# Nanobody designs against a Leifsonia stress-response A/B barrel protein

The target was the stress-response A/B barrel domain-containing protein from Leifsonia xyli subsp. xyli.

Target sequence: MTIRHVVMLKLATEDPSERAEQVARIKAGIESLPAVVPEILSFEVGINALFSGENHDVVLIGDFADAEALQRYVDAPAHREIAGYIRTVVRGRSAVDFEL

Starting nanobody, numbered sequentially along the chain: QVQLVESGGGSVQAGGSLRLSCAASGNVSSLKKMGWFRQGPGKEREGVASISLRFGVTYYTDSVKGRFTISQDNAKNTIYLQMNSLKPEDTAMYFCAGFRSIYGDPDLPEDVDYWGRGTQVTVSS

Co-folded model of the target and the binder:
């Protein structure tokens, strides 16, 4: 069963300039993954456009063939590199993984 | 709490094989991933291999790919590391590692929630 992986990130910084830079780097890093992680069937990155401060700042939405493919993606070196950066700049992370 | 107990270390000549075991006890249902790290003399602890316990998905660091195989026996709450074609640079204390999260990074010691005491592997030329 295809798994849809949805992750929302809340950045730690309250400086709008810093937030924009960090969001851009997260988006670029995530969007580079499909080229090197074949388990990713599709990936979308959304940047929050409204209600900054109340809403989370970034959403990523990815599809995977099954839970095993998702686990391989989680463990892939390219993913772990961008995840390492994300851990340095976020204060909150929410996720839902559901079957399509 | 989870306790991890390694066994199977020892001395072997280059080109030889060893098989490590790590048995988990305690609140084992909290574990999502297990793996192996190693620490050579004067070096930092580095990742070797990991396995997700529910799905059996494995990861290996580049230096051991093709030579080492991680596996599990779910009925015994035990993982194994089969080490073939051993080299002197594989000499290290080998530590069993337990992760409570599927997102635990198998190359980062700081992501490990539970450590074993370690078992020594010595590969002589």
């Amino acid at each position: 069963m295809t798994i849809r992986h949805v992750v929302m990130l809340k950045l730690a910084t309250e400086d709008p300039s810093e937030r924009a830079e960090q969001v851009a780097r997260i988006k670029a890093g995530i969007e580079s993954l499909p080229a090197v992680v074949p388990e990713i069937l599709s990936f979308e990155v959304g940047i929050n456009a409204l209600f900054s401060g109340e809403n989370h700042d970034v959403v990523l939405i990815g599809d995977f063939a099954d839970a095993e493919a998702l686990q391989r993606y989680v463990d892939a070196p390219a993913h772990r590199e961008i995840a390492g950066y994300i851990r340095t700049v976020v204060r909150g992370r929410s996720a839902v993984d559901f079957e399509l | 709490q989870v306790q991890l107990v390694e066994s199977g270390g020892g001395s072997v000549q280059a080109g030889g094989s060893l098989r490590l075991s790590c048995a988990a006890s305690g609140n084992v249902s909290s574990l999502k991933k297990m793996g192996w790290f190693r620490q050579g003399p004067g070096k930092e602890r580095e990742g070797v291999a990991s396995i997700s316990l529910r799905f059996g998905v494995t990861y290996y660091t580049d230096s051991v790919k093709g030579r080492f195989t991680i596996s599990q026996d779910n009925a015994k709450n035990t993982i194994y590391l089969q080490m073939n074609s051993l080299k002197p640079e594989d000499t290290a204390m080998y530590f069993c590692a337990g992760f409570r999260s599927i997102y635990g990074d198998p190359d980062l010691p700081e992501d490990v929630d539970y450590w074993g005491r370690g078992t020594q592997v010595t590969v002589s030329s």

All structures and binding outcomes here were predicted computationally, not measured.

## Design 1

Val57→Gln/Gly104→Asn/Pro106→His lowered predicted affinity, leaving the starting nanobody as the running best. In CDR2, Val57 had rested against the target's helical Glu68, Gln71 and Arg72; in CDR3, Gly104 had grazed target Asp75 and Pro106 had leaned on Arg80. The variant could not be placed reliably, and no single mutation could be blamed.

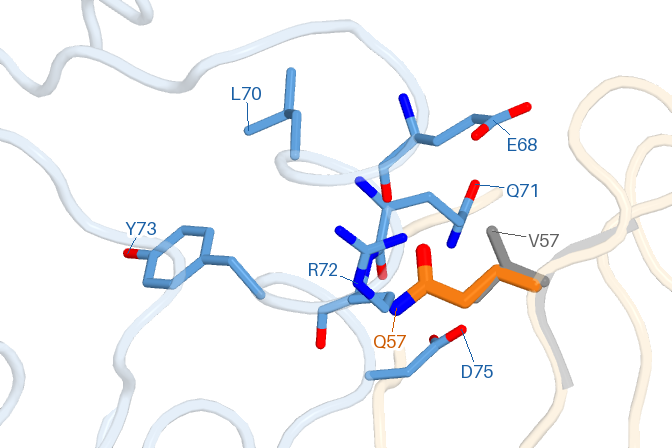
Val57→Gln overlaid on the earlier pose near target Glu68, Gln71 and Arg72, with the old side chain gray, the new one orange and target residues blue. Each close-up shows one of several predicted models, with close polar atoms joined by dashes; the discussion ignores those that don't recur across predictions.

## Design 2

With Tyr59→Glu/Asp105→Gly/Val112→Ala, computed binding went up, and this became the running best. Glu59 replaced tyrosine's hydrogen bond to target Arg80 with a salt bridge, though it sat near the target's like-charged Asp75. Binder positions 105 and 107 lost their salt bridges to Arg80, while Tyr103 gained a backbone hydrogen bond to it. Position 112 made no lasting contact in either form. The rearrangement around Arg80 may explain the gain.

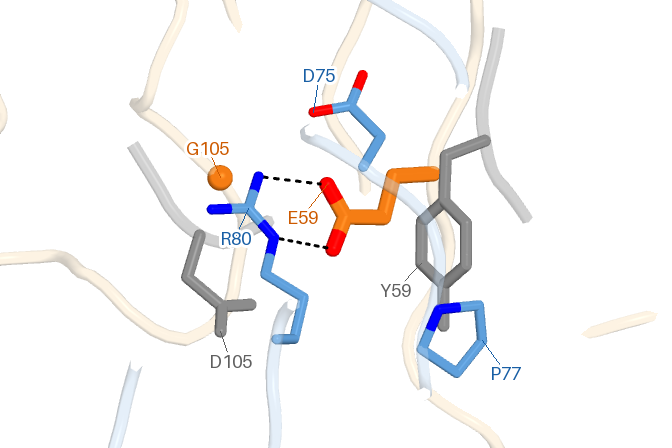
Tyr59→Glu/Asp105→Gly beside target Asp75, Pro77 and Arg80.

## Design 3

Predicted affinity fell sharply with Phe55→Arg/Val57→Gly/Ile102→Met, and no dependable pose emerged. The binder's Phe55 had covered target Ala67, Glu68 and Gln71, with Val57 alongside and Ile102 making a backbone hydrogen bond to Gln71. Losing both the ring and the valine side chain plausibly stripped CDR2 of its nonpolar grip.

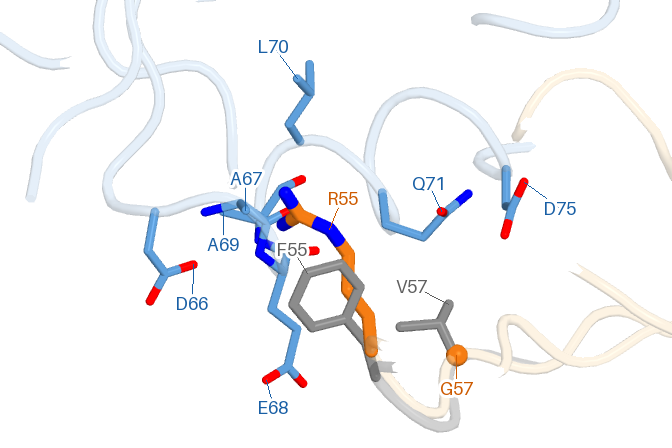
Phe55→Arg/Val57→Gly overlaid on the earlier pose near target Ala67, Glu68 and Gln71.

## Design 4

Phe55→Thr/Asp111→Gly had a strongly negative predicted effect. It removed the binder's ring over target Ala67 and the CDR3 salt bridge to target Arg87. Either loss could account for the uncertain placement that followed.

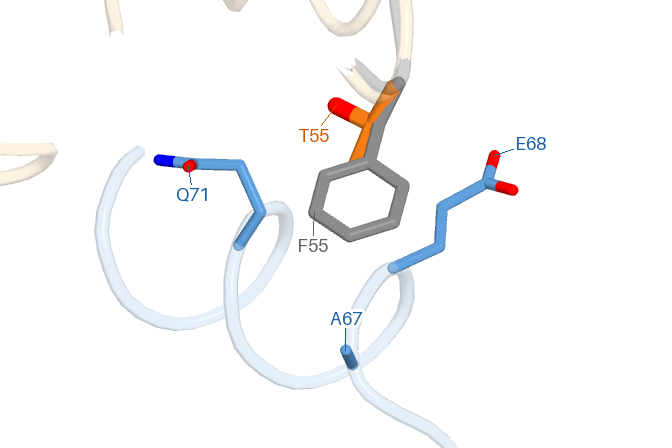
Phe55→Thr overlaid on the earlier pose near target Ala67, Glu68 and Gln71.

## Design 5

By the model, Phe55→Tyr/Tyr103→Trp/Gly105→Asp was far less likely to bind. The binder's Tyr103 had lain against target Val74 and hydrogen-bonded to Arg93 on a strand. Tryptophan is bulkier and lacks the hydroxyl, so it may have fitted poorly, but the pose was too uncertain to tell.

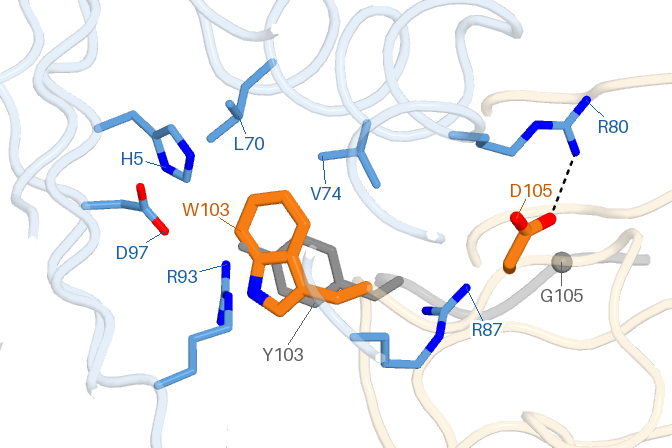
Tyr103→Trp/Gly105→Asp with target His5, Val74, Arg80 and Arg93.

## Design 6

Computed binding also went down steeply for Phe55→Tyr/Glu59→Tyr/Gly105→Asp, which had no reliable pose. Two mutations restored starting residues, giving up Glu59's salt bridge to target Arg80. The third added a hydroxyl to the ring beside target Ala67, hinting that even a modest change there was unwelcome.

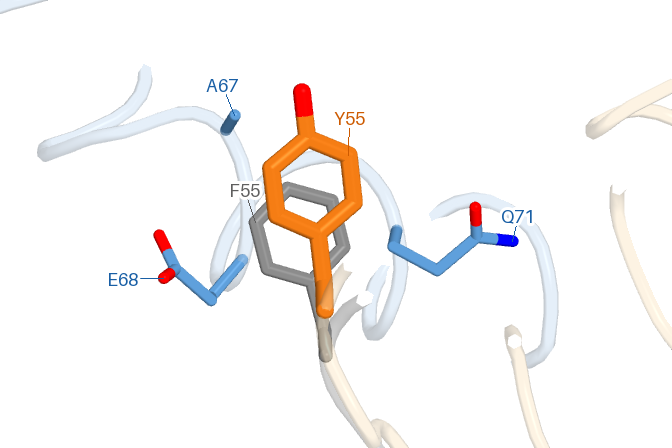
Phe55→Tyr beside target Ala67, Glu68 and Gln71.

## Design 7

Tyr103→Phe/Gly104→Ala/Leu108→Asn greatly decreased predicted affinity and left the binding mode unresolved. Phenylalanine lacks the hydroxyl that could bond to target Arg93. Alanine may have constrained the loop where Gly104's backbone had bonded to target Arg80, and asparagine replaced a nonpolar contact with target Arg87.

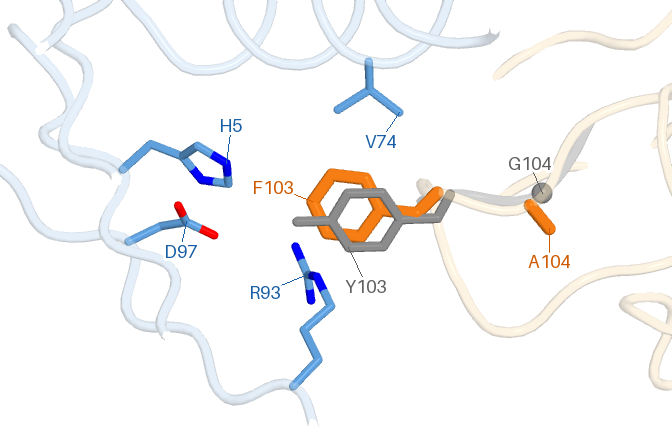
Tyr103→Phe/Gly104→Ala overlaid on the earlier pose near target His5, Val74 and Arg93.

## Design 8

The predicted effect of Ser52→His/Phe55→Arg/Glu59→Leu was strongly negative, with no trustworthy placement. Histidine added bulk where the binder's small Ser52 had met target Gln71, and leucine could not form a salt bridge with target Arg80. Arg55 might have paired with target Glu68, but neither design containing it supported that idea.

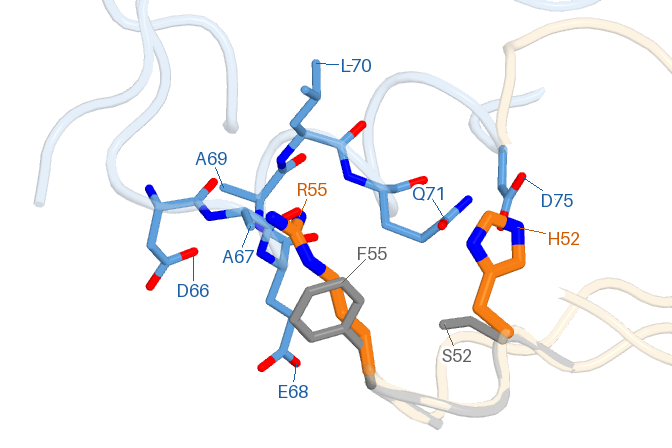
Ser52→His/Phe55→Arg overlaid on the earlier pose near target Ala67, Glu68 and Gln71.

## Design 9

Predicted affinity decreased with Glu59→Tyr/Phe99→Gly/Gly105→Asp, and the pose became uncertain. The reversions at 59 and 105 undid the earlier changes facing target Arg80. The binder's Phe99 had no persistent target contact, so any effect there was probably indirect, perhaps through CDR3's shape.

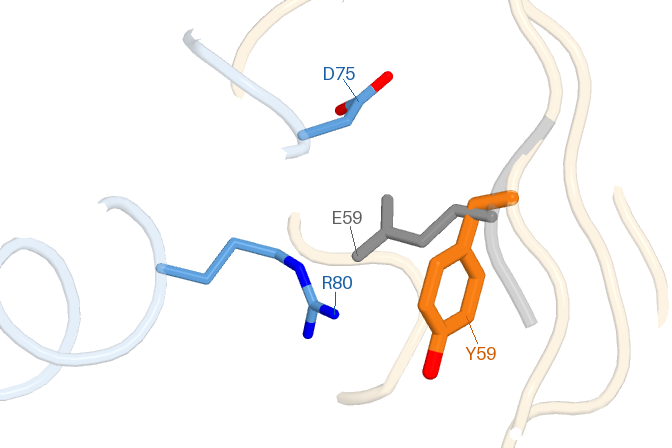
Glu59→Tyr beside target Asp75 and Arg80.

## Design 10

Phe55→Leu/Tyr103→Trp/Asp111→Gly made the nanobody much less likely to bind, by the model, and gave no credible pose. It disturbed the contacts with target Ala67, Arg93 and Arg87 together, so leucine's own suitability at binder position 55 remained unknown.

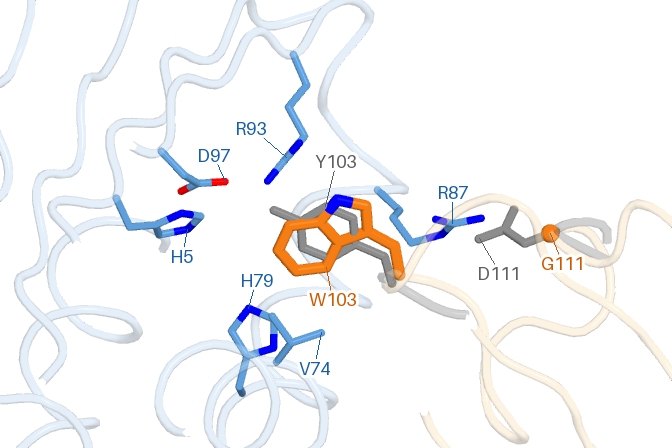
Tyr103→Trp/Asp111→Gly overlaid on the earlier pose near target Val74, Arg87 and Arg93.

## Design 11

On its own, Gly105→Asp brought computed binding down and left no firm pose. Glycine had only brushed target Arg80, whereas aspartate had formed a salt bridge with it in the starting design. With the binder's Glu59 now engaging that arginine, another acid may have competed, or the loop may have needed glycine's flexibility.

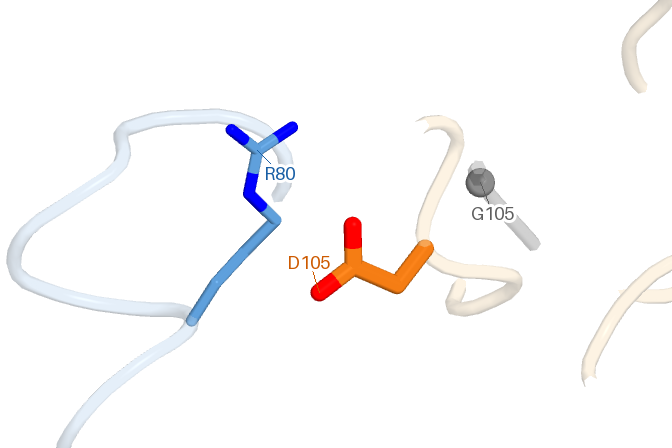
Gly105→Asp beside target Arg80.

## Design 12

Phe55→Asn alone caused a large fall in predicted affinity, with no reliable placement. A small polar amide probably could not replace the ring's broad contact with target Ala67, Glu68 and Gln71. This isolated the importance of binder position 55, which had changed in several earlier combinations.

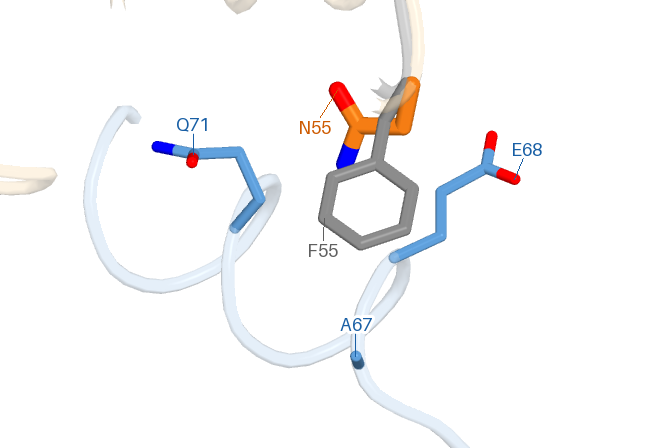
Phe55→Asn overlaid on the earlier pose near target Ala67, Glu68 and Gln71.

## Design 13

For Lys33→Tyr/Phe55→Tyr/Tyr103→Trp, the predicted effect was heavily negative and the pose undetermined. Replacing Lys33 in CDR1 removed a positive charge near target Arg80, but also a salt bridge to target Asp75. The other two mutations had already appeared in poorly faring designs, so lysine's share was unclear.

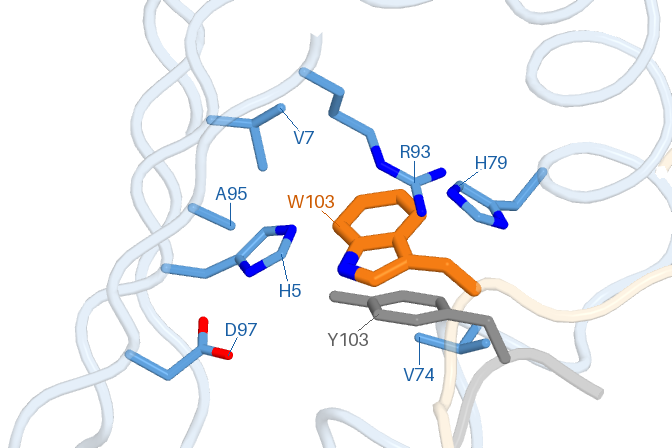
Tyr103→Trp among target His5, Val74, His79 and Arg93.

## Design 14

Val57→Ile/Leu108→Tyr raised predicted affinity and replaced design 2 as the running best. Ile57 kept valine's contacts with target Gln71 and Arg72, using a slightly larger nonpolar side chain. Tyr108 lay against target Arg80 as well as Arg87, and aromatic rings often pair well with arginine. Either mutation could have supplied the gain.

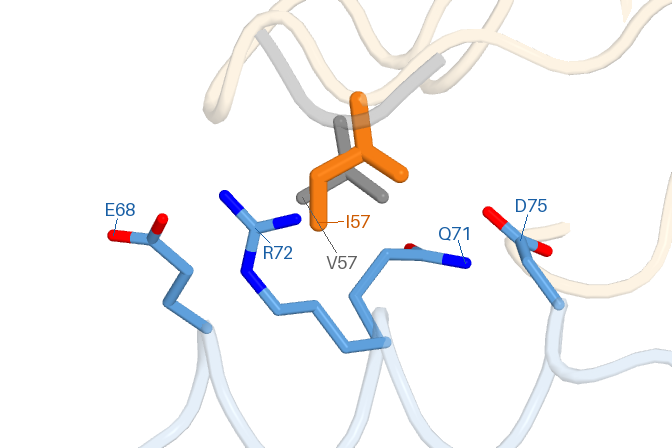
Val57→Ile beside target Glu68, Gln71, Arg72 and Asp75.

## Design 15

Predicted affinity rose markedly with Glu59→Ile, which was carried forward as the running best. Isoleucine gave up the salt bridge to target Arg80 and nestled against Asp75 and Arg80, without glutamate's charge clash with Asp75. The binder's Asp107 regained its salt bridge to Arg80, Ile57 reached Asp75, and Lys33 no longer crowded Arg80's charge. Relieving repulsion and improving packing apparently outweighed the losses, which included the backbone hydrogen bonds from Tyr103 and Gly104 to Arg80.

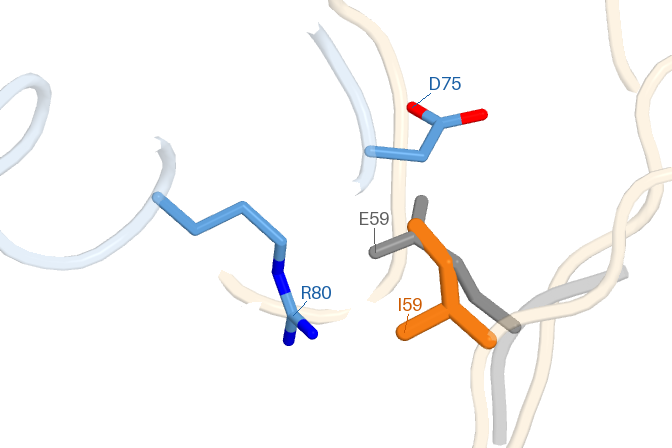
Glu59→Ile beside target Asp75 and Arg80.

## Design 16

Computed binding went down substantially with Ile57→His/Tyr108→Glu/Asp111→Gln. His57 gained a hydrogen bond to target Glu68 but lost contact with Asp75. Glu108 formed a salt bridge to target Arg87, while Gln111 lost its predecessor's and only skimmed that residue. The new polar contacts seemingly did not make up for the lost ring, nonpolar surface and original charge pair.

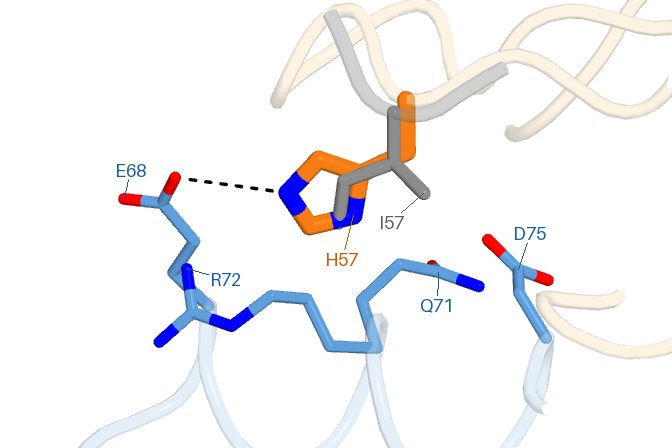
Ile57→His beside target Glu68, Gln71, Arg72 and Asp75.

## What the predictions favor

Design 15 was the overall best, with a confidently modelled interface and far higher predicted affinity than the start. It carried Val57→Ile/Tyr59→Ile/Asp105→Gly/Leu108→Tyr/Val112→Ala.

Final sequence: QVQLVESGGGSVQAGGSLRLSCAASGNVSSLKKMGWFRQGPGKEREGVASISLRFGITIYTDSVKGRFTISQDNAKNTIYLQMNSLKPEDTAMYFCAGFRSIYGGPDYPEDADYWGRGTQVTVSS

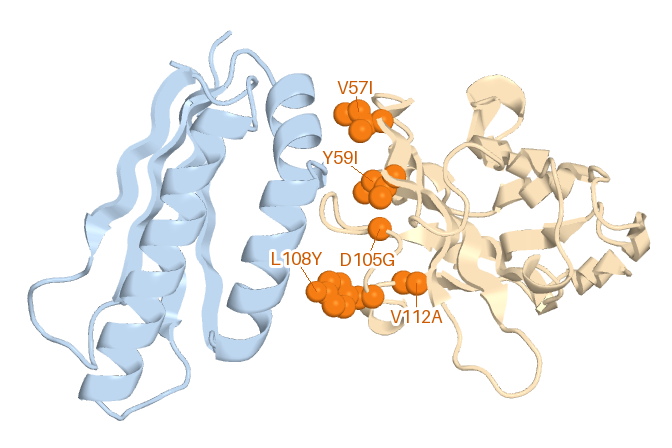
The final complex, with the target pale blue, the binder pale orange and side chains differing from the start as orange spheres.

The predictions favored nonpolar CDR2 side chains along the target's helical surface: Phe55 over Ala67, Glu68 and Gln71, Ile57 against Gln71, Arg72 and Asp75, and Ile59 against Asp75 and Arg80. In CDR3, they favored Tyr103 against target Val74 and Arg93, glycine at 105, and Tyr108 against target Arg87, while Ile102's backbone bonded to target Gln71. Salt bridges completed the interface: binder Lys33 with target Asp75, binder Asp107 with target Arg80, and binder Glu110 and Asp111 with target Arg87.

The clearest things to avoid, each tested singly, were asparagine at binder position 55, glutamate rather than isoleucine at 59, and aspartate at 105 alongside Glu59. Every design replacing Phe55, Tyr103 or Asp111 fared far worse in the model, although the last two were never changed alone. On this charged surface, the predictions did not reliably reward a new salt bridge, and they favored nonpolar contact where opposite target charges lay side by side.